Substitutions in a minibinder against TsaE

The binder covered a mixed surface of the tRNA threonylcarbamoyladenosine biosynthesis protein TsaE from Pseudomonadota. Strands, loops and helical segments of the target presented aromatic and aliphatic side chains there, alongside acidic and basic ones. The 92-residue minibinder met this surface with four strands and their adjoining loops. All structures and binding outcomes described here were computed predictions, and none was measured experimentally.

Target sequence: MTKLIGEAATLEFAAKLAKFCQPPLNIHLQGELGSGKTTFARGFINKLGYSGNVKSPTFTLVETYDLESARLYHFDLYRLKDPLELEYIGIRDLVGEVDVMCLIEWPERGGAGLPEADLVISLEYHGESRDVDYQANSTKGQMIIDKL

Starting binder sequence: MDLEKMTKEIFFYPLGRPKNGIQRYLFEFILKSGYHLRVIVLYNKKKEEVEILYASLFKDDEDAVIHLNLSKKDSEELKRVVKKVIIKDLNQ

Structure prediction before any mutation:
């Protein structure tokens, strides 16, 4: 468990992690509202080469980023209304694509239809700081964590 | 149903890479009523045809979802608007 103080520390951690990430990769972001998931996503996506504004796609469910070496799908499942939406989106096929990275907020809303992550990043709010915990669920995920 | 007249804004996103000339899309129609129409489609580029896989209607501040059983007329109107948006985007 690592303590992050302020928004800048969250961005920096996300950027550090992103440095070791290559497609295919499926990352789940866990944490309560306000825990820093969107800040993490911004740092991650910016480090991978996107220079624009990154917002959580709560409204549209998904945002896509065409990066130099990957296409990144940033999902926010907070407003997932029907679990069958994941099936119709084809999320299992997306997660397996060789040049695809997925970053999924509120993965618990996806239920059984959501593929397992390579990495689970958990953010817990503690006033002015956040605790970050990270867990690998695959060999690829473990190799990434070993480099932090 | 006059979907274009009812709609305030349309967001759409290709999902995945095309496979056999077929591209999956997610559409979000923001309706003037305050409802959202969420649609998942397949677009066949060769045939220029849209297949609707899923459609639902909901409001931002409510958990309730209305799963749509579209009439043939409403389905064709939805396909027409979706196709128009996709073709315009592909021509840019």
């Amino acid at each position: 468990m690592t303590k992050l103080i302020g928004e800048a520390a969250t961005l920096e951690f996300a950027a550090k992690l992103a440095k070791f990430c290559q497609p295919p990769l499926n990352i789940h972001l866990q944490g309560e509202l306000g825990s820093g998931k969107t800040t993490f996503a911004r740092g991650f996506i910016n480090k991978l080469g996107y220079s624009g504004n990154v917002k959580s796609p709560t409204f549209t469910l998904v945002e896509t980023y065409d990066l130099e070496s990957a296409r990144l799908y940033h999902f926010d499942l907070y407003r997932l209304k029907d679990p069958l939406e994941l099936e119709y989106i084809g999320i299992r096929d997306l997660v397996g694509e060789v040049d695809v990275m997925c970053l999924i907020e509120w993965p618990e809303r996806g239920g059984a239809g959501l593929p397992e992550a390579d990495l689970v990043i958990s953010l817990e709010y503690h006033g002015e700081s956040r605790d970050v915990d990270y867990q690998a669920n695959s060999t690829k995920g473990q190799m990434i964590i070993d480099k932090l | 149903m006059d979907l274009e007249k009812m709609t305030k804004e349309i967001f759409f996103y290709p999902l995945g890479r095309p496979k056999n000339g077929i591209q999956r899309y997610l559409f979000e129609f923001i309706l003037k009523s305050g409802y959202h129409l969420r649609v998942i489609v397949l677009y066949n580029k060769k045939k220029e045809e849209v297949e609707i896989l899923y459609a639902s209607l909901f409001k931002d501040d409510e958990d309730a979802v209305i799963h749509l059983n579209l009439s043939k007329k409403d389905s064709e109107e939805l396909k027409r608007v979706v196709k128009k948006v996709i073709i315009k985007d592909l021509n840019q």

Each step made one or more substitutions in the binder and was compared with the reference, meaning the best design up to that point.

1. The model suggested that L15E, L26H and D63N together lowered affinity. Binder L15, in a loop, had rested against target I89, and L26, on strand 2, against target L61, while loop residue D63 had only grazed target K81. The variant could not be placed reliably, so its contacts were unknown. Putting polar groups at two hydrophobic contacts was a plausible cause. The starting design remained the reference.

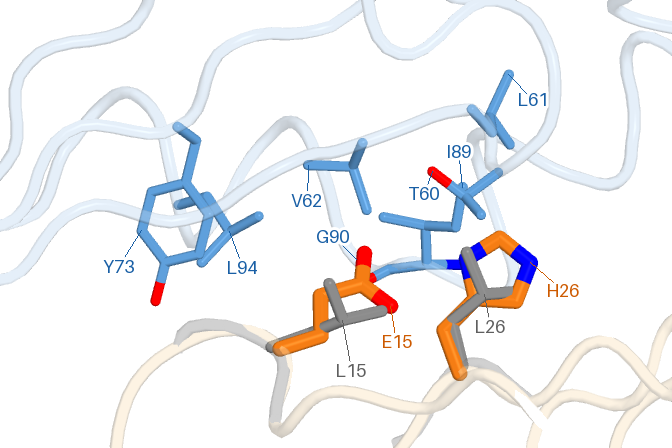
L15E and L26H, overlaid on the earlier design's pose near target L61, V62 and I89, with old side chains in gray, new ones in orange and target residues in blue. Only one of the repeated predictions is pictured each time, with dashes for its possible hydrogen bonds; the text counts only contacts that most of the models share.

2. With L26M, predicted target engagement was comparable to the reference. Methionine kept the contact with target L61 and also reached I89, suggesting that another flexible hydrophobic residue could serve here. Elsewhere, binder E28 gained a salt bridge to target R79, and the binder G16 backbone lost a hydrogen bond to target Y73. The substitution was not kept.

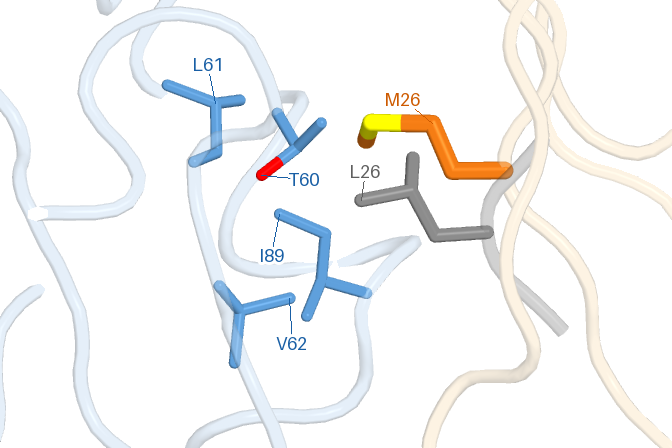
L26M beside target T60, L61, V62 and I89.

3. K59D made predicted binding stronger. This loop lysine had lightly brushed target K81, whereas aspartate made no lasting contact. Binder Y13 and P14 gained hydrogen bonds to target V62 and Y73, respectively, and binder E62 lost one to K81. Relief of repulsion between the lysines was possible, but the local contacts did not establish a cause. This variant became the reference.

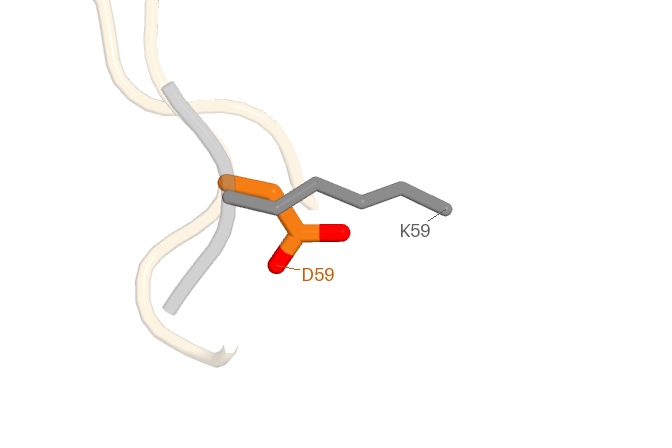
K59D, with no target residue close enough to be drawn.

4. The model placed affinity higher after Y13I, E28N and D60E. On strand 1, isoleucine gave up the tyrosine's hydrogen bonds to target V62 and E63 and lay against V62, T64 and Y73, a setting compatible with a compact nonpolar side chain. On strand 2, N28 hydrogen-bonded to the backbone of target T60, where E28 had bonded to that of L61. Loop residue 60 exchanged its salt bridge with target R79 for contact with F59, and binder D63 took over the bridge. No single substitution could be credited, and all three were carried forward.

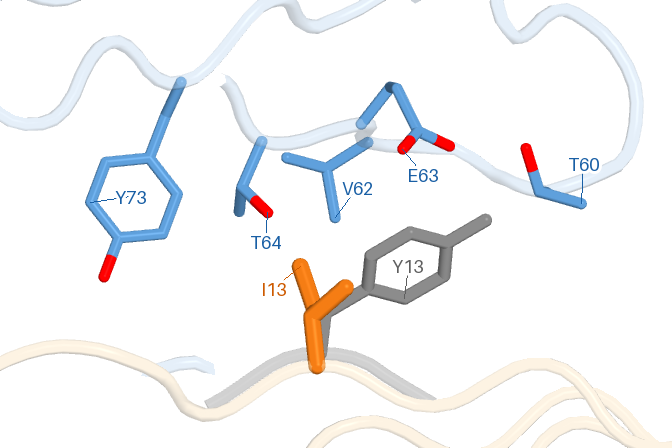
Y13I among target T60, V62, E63, T64 and Y73.

5. The computed effect of L15F was reduced target engagement. Leucine had touched target Y73 and I89, and phenylalanine additionally reached V62, F75 and L94. However, binder I13 lost contact with target T64 and Y73, and binder P14 lost its backbone hydrogen bond to Y73. The larger ring may have made its extra contacts at the expense of the neighbouring strand's fit. Leucine was retained.

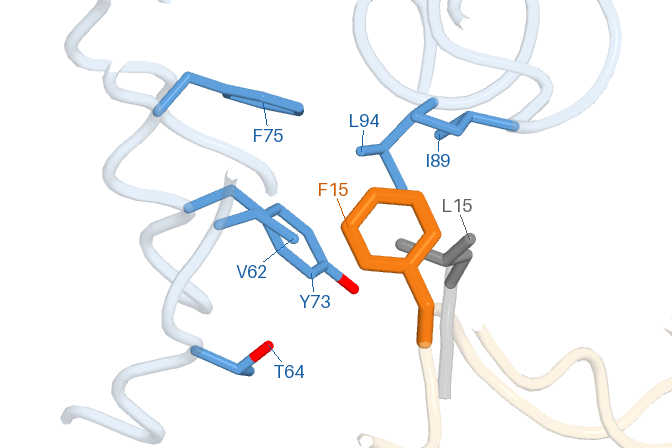
L15F among target V62, Y73, F75, I89 and L94.

6. I13Y, I30K and N69D made predicted binding weaker. Tyrosine recovered its hydrogen bond to target E63 but lacked the isoleucine's contacts with V62 and Y73. Binder positions 30, on strand 2, and 69, in a loop, had no stable partner before or after. The result agreed with step 4 in suggesting that isoleucine fitted better than tyrosine, although neither step isolated that change. The reference was unchanged.

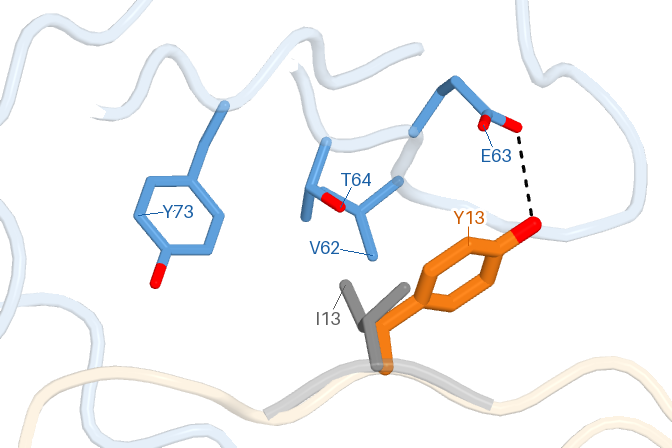
I13Y beside target V62, E63, T64 and Y73.

7. The model suggested that L15V with D59K raised affinity. Where leucine had pressed against target Y73 and I89, valine only skimmed V62, I89 and L94. Binder I13 shifted toward target T60 and E63, and binder F11 gained contact with target F59. The restored K59 made a backbone hydrogen bond to target K81, an interaction that did not require lysine. Since aspartate had been favored in step 3, the smaller residue at position 15 was the likelier contributor, but it was not tested alone. Both substitutions entered the reference.

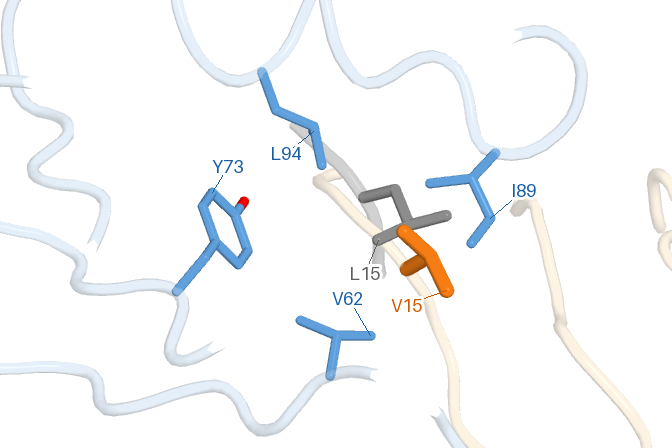
L15V near target V62, Y73, I89 and L94.

8. After M1F, D2G and V65F, modelled target engagement was similar to the reference. The two N-terminal positions made no persistent contact in either form. In its loop, F65 kept the valine's contact with target K81 and added D82, while binder H67 lost its hydrogen bond and packing with D82. These changes may have offset each other, and the substitutions were set aside.

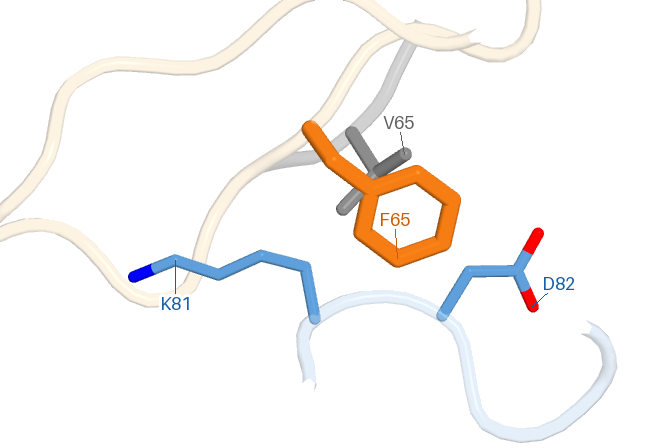
V65F beside target K81 and D82.

9. I13R, E60D and H67R made predicted binding stronger. R13 lost the isoleucine's contact with target V62 but formed a salt bridge with E63. Loop residue R67 replaced the histidine's hydrogen bond to target D82 with a salt bridge and also lay against L84. D60 no longer touched target F59 but preserved the glutamate's links to R79 and K81. Pairing two target carboxylates with arginines offered a reasonable explanation, though the individual contributions were unresolved. All three were carried forward.

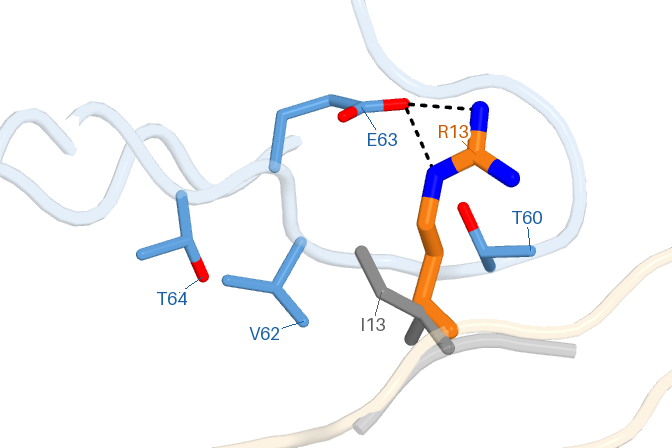
I13R beside target T60, V62, E63 and T64.

10. According to the model, R13I with P18E left affinity about where it was. Isoleucine traded the salt bridge to target E63 for renewed contact with V62, and binder loop position 18 had no regular partner as either residue. The E63 bridge therefore appeared replaceable by nonpolar packing. The reference kept R13 and P18.

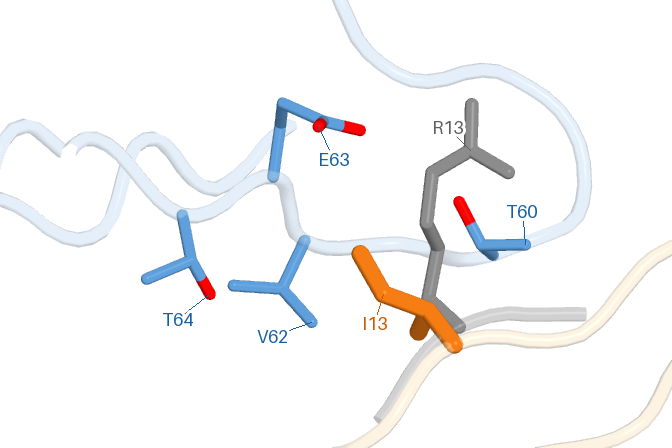
R13I beside target T60, V62, E63 and T64.

11. R24L had little effect on predicted target engagement. This strand 2 arginine had lain against target Y88 and I89 and hydrogen-bonded to both backbones. Leucine retained only the I89 contact, while binder K19 gained a salt bridge to target D93. The lost bonds may have contributed little net energy, or the new bridge may have compensated. Arginine was retained.

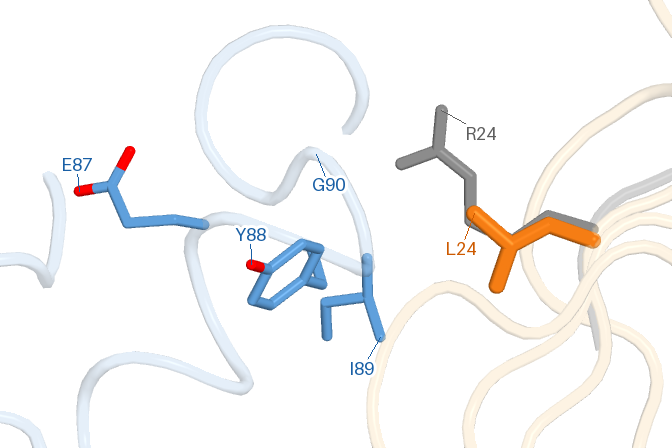
R24L near target E87, Y88, I89 and G90.

12. E77D made no appreciable difference to predicted binding. Neither residue at this helix 1 position held a contact with the target, and the charge was conserved, which probably accounted for the result. The substitution was not adopted.

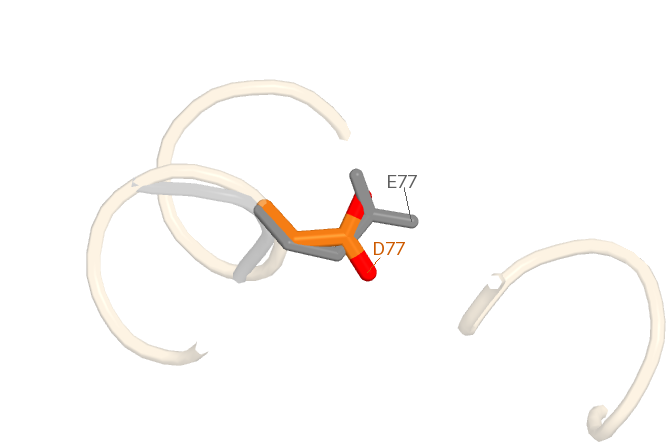
E77D, with no target residue near enough to appear.

13. The model suggested that N28H left affinity essentially unchanged. In the current reference, the asparagine rested against target F59, and histidine did likewise, although binder D60 lost its packing against target R79. Either polar side chain seemed able to lie beside the aromatic ring. N28 stayed in the reference.

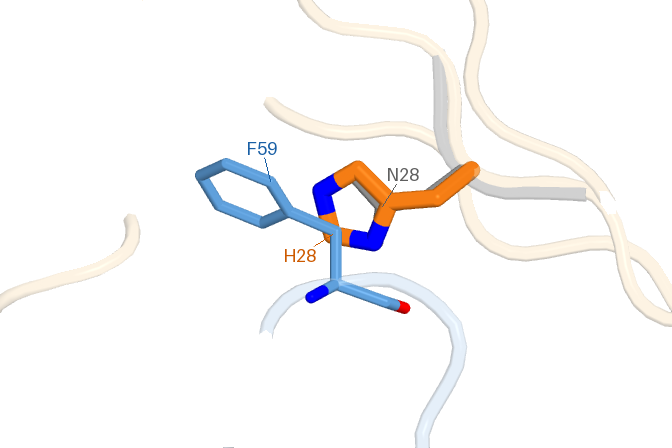
N28H beside target F59.

14. With R13M, H36Y and R67Y, computed target engagement was greatly reduced. M13 touched target V62 and T64 in place of T60 and E63, and Y67 stayed against target D82 but no longer reached L84. Neither could maintain its arginine's salt bridge. On strand 3, Y36 contacted target F59 as histidine had. Losing both bridges may have been costly, but step 10 had tolerated loss of the one to E63, so position 67 or the added bulk at 36 could have mattered more. The variant was discarded.

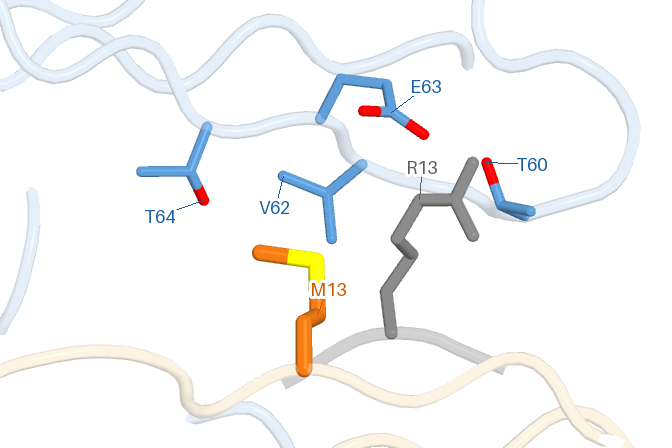
R13M beside target T60, V62, E63 and T64.

15. P14Y, I40M and E62D made predicted binding weaker. On strand 3, methionine kept the isoleucine's contacts with target E85 and Y88 but lost I89, and binder R24 lost its hydrogen bond to the I89 backbone. Position 14, on strand 1, remained at the fringe near target T64, and loop residue 62 kept its backbone hydrogen bond to target K81. A poorer fit at position 40 or loss of the proline's rigidity could have been responsible. None of the three was kept.

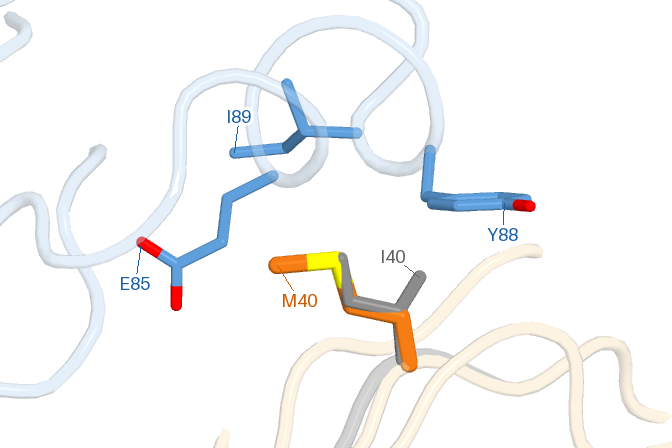
I40M beside target E85, Y88 and I89.

16. In the model, I40T with K59H left affinity near its previous level. Threonine lost contact with target E85 but held Y88 and I89, while binder L53 lost contact with Y88. H59, like the lysine, only brushed target K81. Taken with step 15, this hinted that a β-branched side chain reaching I89 suited position 40. The reference was unchanged.

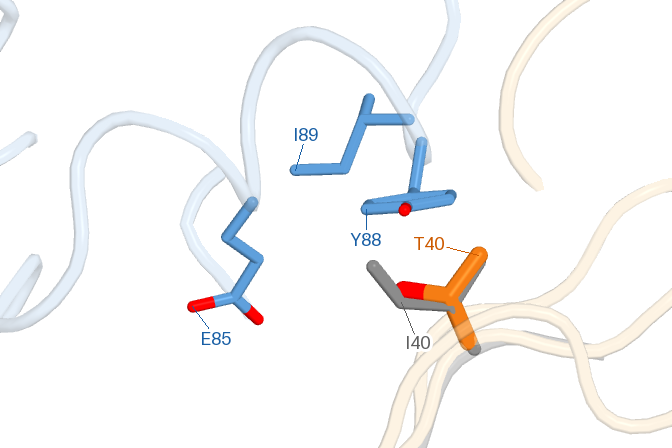
I40T beside target E85, Y88 and I89.

17. After R13I, N44D and R67K, predicted target engagement was comparable to the reference. I13 again exchanged the bridge to target E63 for contact with V62, and position 44, on strand 3, had no stable partner in either form. K67 only grazed target D82 and L84. Both arginine bridges were thus absent without a clear penalty, so their loss alone could not explain step 14. A positive charge near D82 may have sufficed. The substitutions were not adopted.

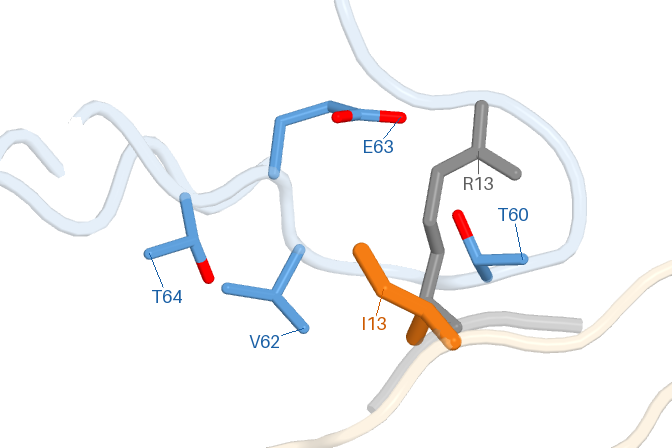
R13I beside target T60, V62, E63 and T64.

The best design overall was that of step 9, which was predicted to bind far better than the start. It carried Y13R, L15V, E28N and H67R, with positions 59 and 60 having returned to their starting residues.

Final binder sequence: MDLEKMTKEIFFRPVGRPKNGIQRYLFNFILKSGYHLRVIVLYNKKKEEVEILYASLFKDDEDAVIRLNLSKKDSEELKRVVKKVIIKDLNQ

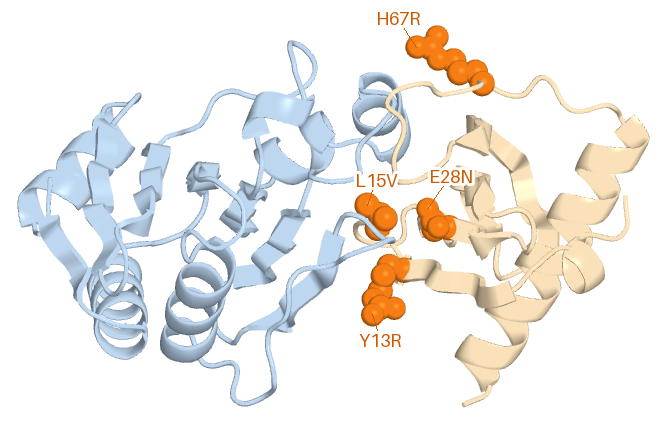
The whole final complex, with the target in pale blue, the binder in pale orange and the side chains that differ from the start as orange spheres.

The predictions favored a binder that covered the target's nonpolar side chains and matched the charges around them. Binder F11, N28, I30 and H36 surrounded target F59, binder L26 covered target L61, and binder R24, I40, L53 and Y54 gathered around target Y88 and I89. Binder R13, R17, R38 and R67 paired with target E63, E97/D99, E85 and D82, respectively, while binder D60 paired with target R79, and binder F58 and V65 lay against target K81. Several of these positions, including 11, 17, 38 and 54, were never varied, so their importance rested on modelled contacts alone.

Among the varied positions, the predictions favored arginine or isoleucine at 13, a small aliphatic residue at 15, leucine or methionine at 26, a β-branched residue at 40 and a basic residue at 67. They tolerated leucine at 24 and histidine at 28. The clearest feature to avoid was a bulky phenylalanine at 15. Polar residues at 15 and 26, tyrosine or methionine at 13, tyrosine at 14, 36 or 67, and methionine at 40 also appeared in disfavored designs, but only in combination with other substitutions.